# Side-chain replacements in a minibinder against a PNPLA domain-containing protein

The target is a PNPLA domain-containing protein from Bacillariaceae, possibly a single domain of it, and the binder is a helical design of 71 residues.

Target sequence: MKAFSLSPGGLLLPYHLGALQSLMESGALQPTSDIVGGSSAGSIAAMSYGCGLKPTDILEATIKVSDQCHDLKRARGNLLPLLRHEMETRVGPEEFDFLMTSAEEGGGGRRIGIAYKEIFPQRKSYLQCDFESRQDLFQSVSYSCMFPFFATNYPCMMDSSSFPPRLMVDGFFSVPRARFGCPDFEPYLGDPKGQEQEDDGGTVVNGKENNKKPDRTIAISVFPKDMIGMEAFSDDNCISPSIITEEDSNQLSVTDMFRIATQASSREELTQVYEMGARDAEAWCRREEQRKSRVDHTEATIKLDSI

Starting binder: KSFRDHVEDVLQDLYDEIFPDEGDVGMMMLLGFIGGSPDPMKAFRDYAKKFLEKLDALPNMEAIIEVRLSQ

The site is largely hydrophobic and rich in phenylalanine. Binder helix 1 lies against target I119, F120, P148, P155, V169 and F173. Helix 2 meets target F147, F150, F172 and the helix carrying F258, while helix 3 gathers around target F149. Salt bridges join binder D13 and E17 to target R123, and binder D24 to target R177.

All structures and binding changes here are computed predictions, not measurements. Each mutant is made from the running best, initially the starting binder, and compared with it. A replacement is carried forward only if it improves on that design.

## 1. F44L

Binder F44, in helix 3, rests against target F149, and leucine exchanges its ring for a smaller aliphatic group. The mutant is predicted to match the running best.

L44 still meets F149. Elsewhere, contacts appear with target M227, F149 and L167, and a backbone hydrogen bond from binder F33 to target Q263 disappears. An aromatic ring seems unnecessary at this position.

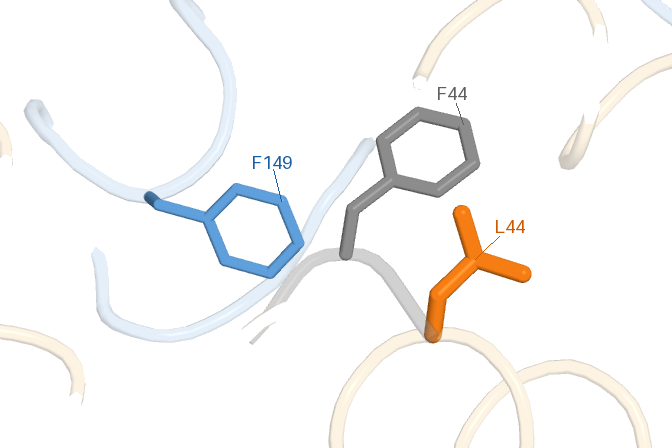
F44L beside target F149, with the old binder laid onto the new pose, the old side chain in gray, the new one in orange and the target residue in blue. In every panel, a dashed line is a polar contact in that particular model; a bond that most other predictions lack is treated as absent in the text.

## 2. L11R

Binder L11, in helix 1, contacts target F149 and P155. Where arginine takes its place, predicted affinity falls steeply.

The mutant cannot be placed reliably on the target, so its contacts are unknown. Perhaps a long, positively charged side chain is hard to accommodate against these two nonpolar rings. L11 stays.

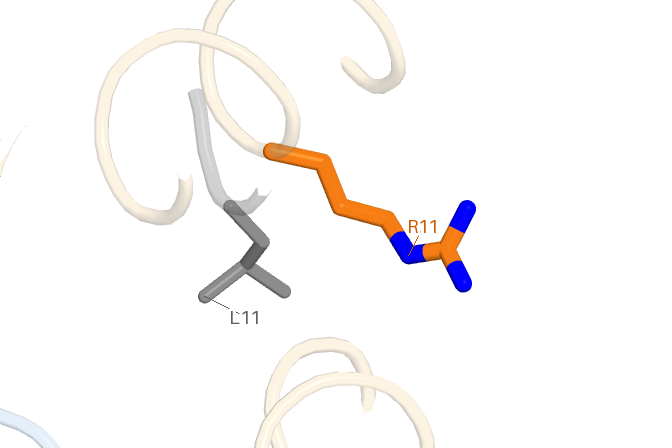
Close-up of L11R, with the old binder laid onto the new pose.

## 3. L69Y

Binder L69, in helix 4, has no consistent contact with the target. When tyrosine is introduced, the modelled complex is about as tight as before.

Y69 only grazes target F120 and P121, probably burying too little surface to matter. The replacement is not kept.

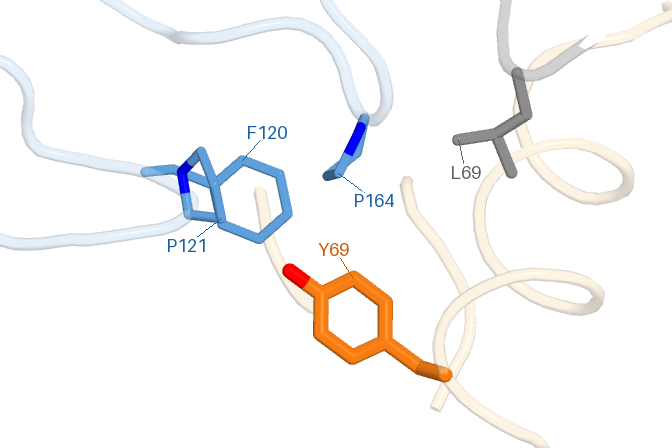
L69Y with target F120, P121 and P164, the old binder superimposed on the new pose.

## 4. L14N

Binder L14, in helix 1, sits among target I119, P148, V169 and F173. Introducing asparagine, similar in size but polar, greatly lowers the predicted affinity.

No dependable binding pose emerges. A likely reason is that an amide entering this hydrophobic pocket must give up hydrogen bonds to water, which the surrounding side chains cannot replace.

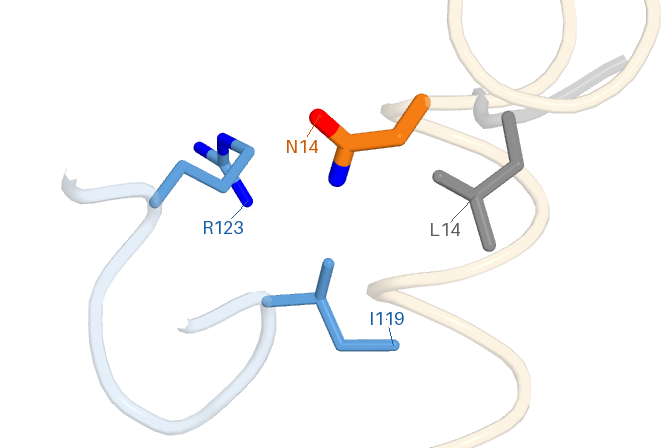
L14N with target I119 and R123, the old binder superimposed on the new pose.

## 5. L14V

Valine now replaces the same leucine, offering a smaller hydrocarbon to target I119, P148, V169 and F173. Introducing it sharply decreases the computed affinity.

Again the pose is uncertain. Valine is shorter, branches next to the backbone and is less favorable in a helix. Together, the two mutants suggest that the pocket needs both the nonpolar character and the reach of leucine. L14 stays.

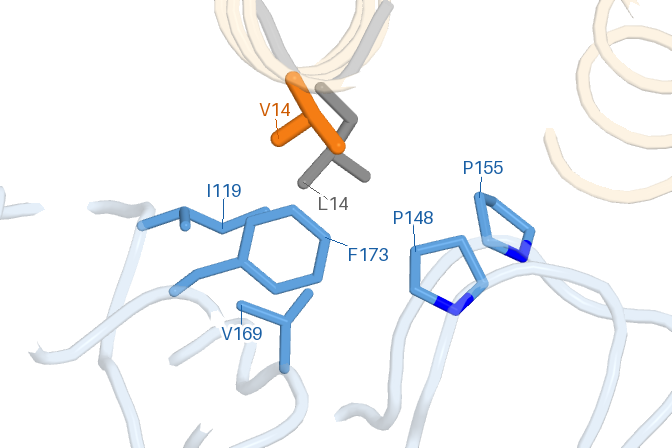
L14V with target I119, P148, P155, V169 and F173.

## 6. I18L

Binder I18, in helix 1, touches target F173. Leucine has the same atoms, with the branch one carbon farther out. The mutant is predicted to outperform the running best by a wide margin.

L18 reaches target F147 as well as F173, and the binder shifts on the site. Binder F3 now meets target F120, and both Y47 and the backbone of I34 form hydrogen bonds to target R76, while the bond from F33 to target Q263 is lost. Leucine's shape probably fits the two rings better, although the accompanying shift may supply part of the gain. I18L is carried forward.

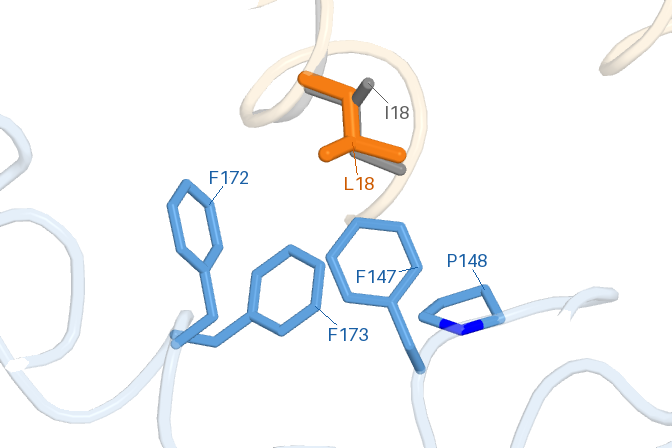
I18L with target F147, P148, F172 and F173.

## 7. G35F

Binder G35, in helix 2, makes only glancing contact with target R76. Where phenylalanine replaces it, predicted affinity climbs.

F35 lies against target F149, and binder L30 gains target F180. Binder I34 gives up its hydrogen bond to target R76 and its contact with T262. The new ring plausibly buries more of the aromatic surface, and replacing flexible glycine may also steady the helix. The running best becomes I18L+G35F.

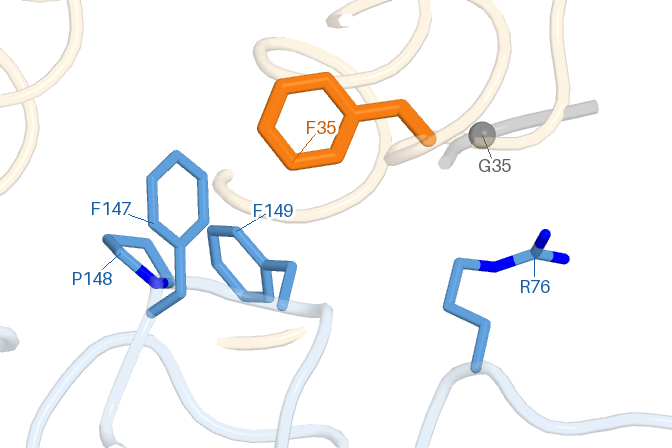
G35F with target R76, F147, P148 and F149.

## 8. Y47L

Binder Y47, in helix 3, forms a hydrogen bond to target R76 and leans on F149. When leucine is introduced, the predicted strength of the complex is little different.

L47 keeps the F149 contact but cannot make the hydrogen bond, and binder F35 and A48 lose touch with F149. These interactions appear dispensable, which cautions against explaining the effect of G35F by one ring contact alone. Y47 stays.

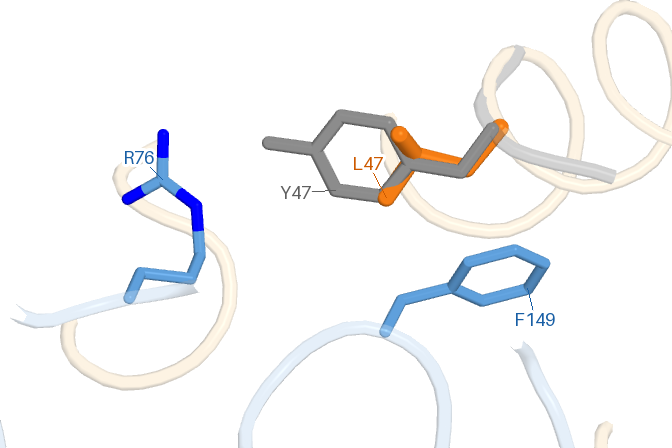
Y47L with target R76 and F149.

## 9. R68W

Binder R68, in helix 4, donates a hydrogen bond to the backbone of target S160 and lies against F163. Introducing tryptophan raises the predicted affinity.

W68 settles against target Y154, C156, M158 and L167 and forms a hydrogen bond to the C156 backbone. Along the same helix, binder M61 gains target F163 and P165, and I65 gains target M158. The indole probably suits this patch because it combines a broad nonpolar face with a hydrogen bond donor. The running best becomes I18L+G35F+R68W.

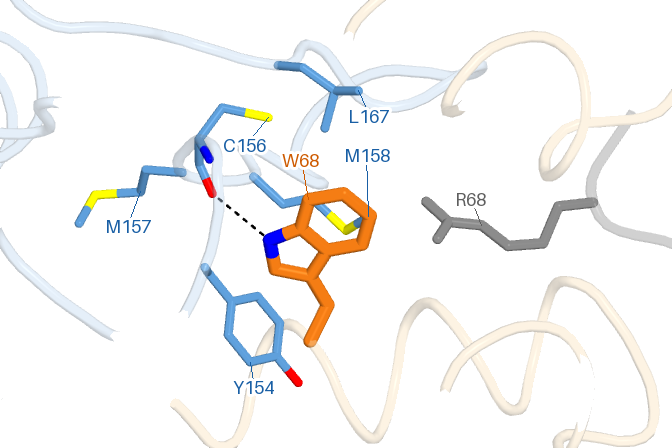
R68W with target Y154, C156, M157, M158 and L167, the old binder superimposed on the new pose.

## 10. L30G

Binder L30, in helix 2, contacts target F180, F223 and F258. Introducing glycine removes the side chain and leaves the computed affinity essentially unchanged.

G30 scarcely reaches F258, and binder M27 loses its contact with target R177. Losing so much packing would ordinarily carry a cost, so the contacts do not explain this result. L30 stays.

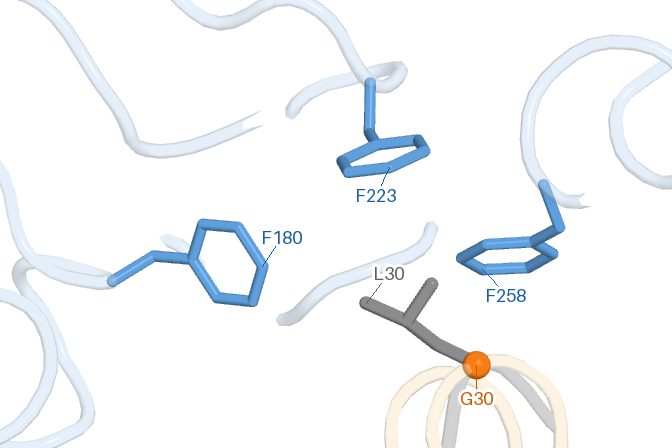
L30G with target F180, F223 and F258.

## 11. L30F

The same leucine, facing target F180, F223 and F258, is enlarged to phenylalanine. In predicted binding, this mutant stands about level with the running best.

F30 meets the same three rings, and binder I34 regains target T262. With glycine, leucine and phenylalanine faring alike, side-chain size seems to matter little here.

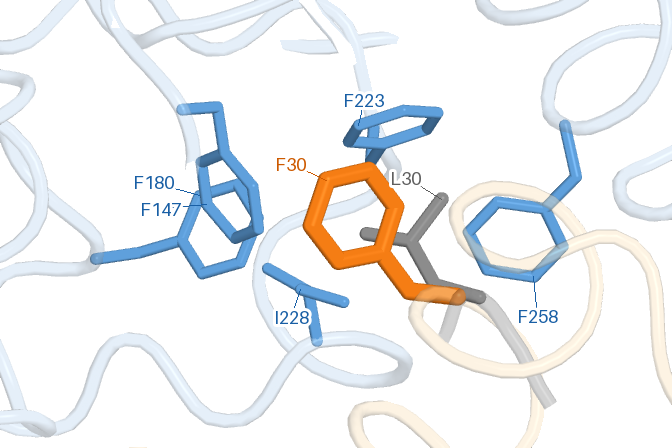
L30F with target F147, F180, F223, I228 and F258.

## 12. A48Q

Binder A48, in helix 3, sits against target F149. Where the longer, polar glutamine replaces it, predicted affinity is preserved.

Q48 only brushes F149, and binder F35 loses its contact with that ring. Binder F44, Y47 and F51 still cover it, which may be enough. A48 stays.

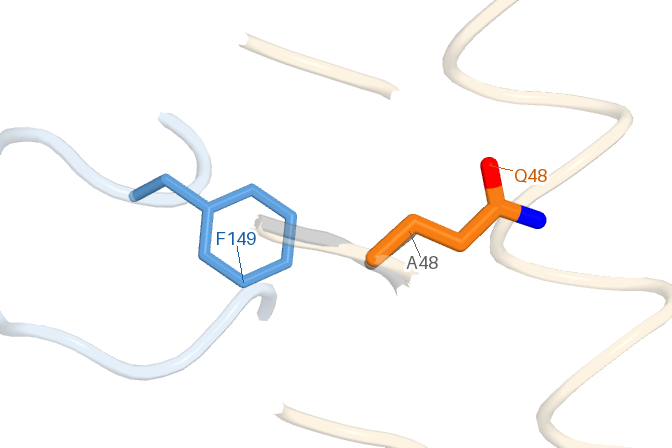
A48Q beside target F149.

## 13. L31T

Binder L31, in helix 2, rests on target F147. When the smaller, more polar threonine is introduced, the modelled complex is neither clearly tighter nor weaker.

T31 makes no lasting contact, and binder F33 loses target T255. Other binder residues, including L18, also meet F147 and may make this leucine redundant. The running best is unchanged.

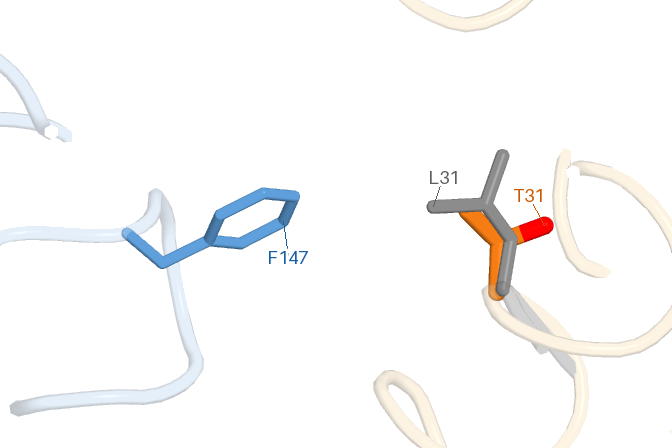
L31T beside target F147.

## 14. L11E

Binder L11 still lies against target F149 and P155. Introducing negatively charged glutamate keeps the predicted affinity about where it is.

E11 retains only P155. Binder F3 trades target P165 for L167, binder Q71 gains target T152, and binder M61 loses target F163. The position therefore does not reject every charge. Glutamate may differ from arginine through its length or sign, or the three replacements adopted since then may cushion the change; these mutants cannot separate the possibilities. L11 stays.

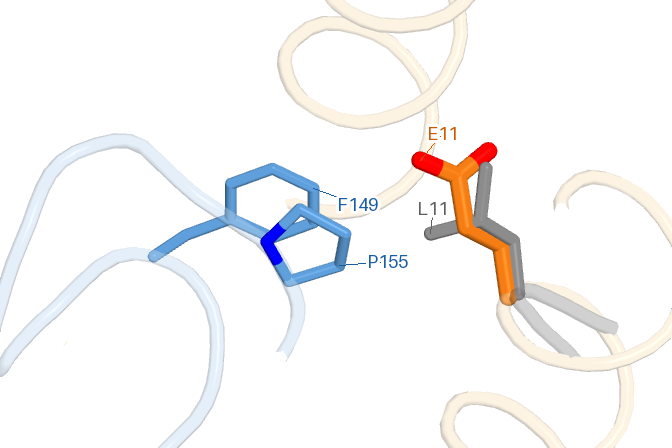
L11E with target F149 and P155.

## 15. M61Q

Binder M61, in helix 4, contacts target F163 and P165. Introducing glutamine, polar and of similar length, leaves the expected affinity much the same.

Q61 only skims both residues, suggesting that the methionine's packing contributes little to the hold of helix 4. M61 stays.

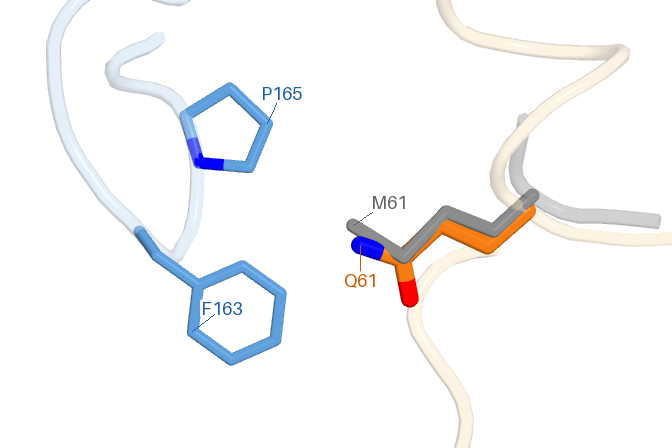
M61Q with target F163 and P165.

## 16. I34V

Binder I34, in helix 2, lies against target F147 and F150, and valine shortens it by one carbon. The mutant is predicted to match the running best.

V34 keeps both contacts, so the extra carbon appears unnecessary. The replacement is not carried forward.

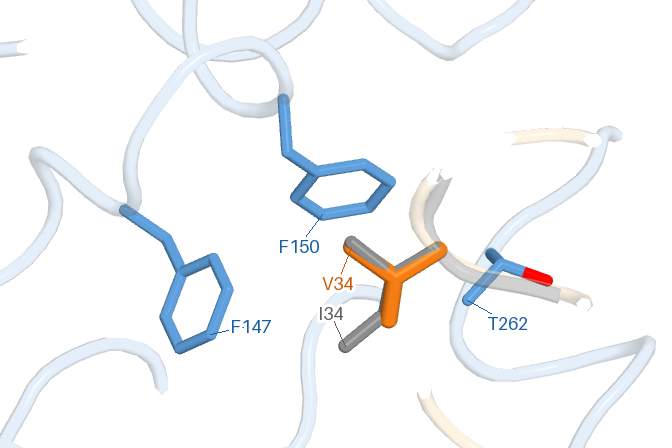
I34V with target F147, F150 and T262.

## The final design and what the target favors

The best design overall is I18L+G35F+R68W. It is predicted to bind far better than the starting binder, and its interface is modelled with confidence.

Final binder: KSFRDHVEDVLQDLYDELFPDEGDVGMMMLLGFIFGSPDPMKAFRDYAKKFLEKLDALPNMEAIIEVWLSQ

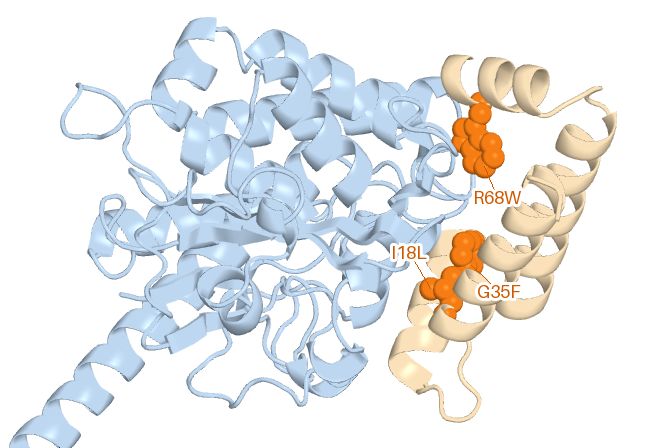
The whole final complex, with the target in pale blue, the binder in pale orange and the side chains that differ from the start as orange spheres.

The predictions favor a binder that covers this aromatic surface with well-fitted nonpolar side chains. In helix 1, they favor leucine at position 14, in the pocket of target I119, P148, V169 and F173, and leucine over isoleucine at 18, against target F147 and F173. They prefer phenylalanine to glycine at 35, beside target F147 and F149. At 68 they favor tryptophan, which covers target Y154, M158 and L167 while bonding to the C156 backbone.

Binder F33 and F51 add aromatic packing, and D13 and D24 form salt bridges with target R123 and R177, although no mutant tests these residues. Binder positions 30, 31, 34, 44, 47, 48, 61 and 69 accept the single replacements tried with little predicted change, so a visible contact need not be an essential one.

The predictions argue most firmly against a polar or shortened side chain at binder position 14. They also disfavor arginine at 11, at least in the starting binder, although glutamate is tolerated there in the improved design.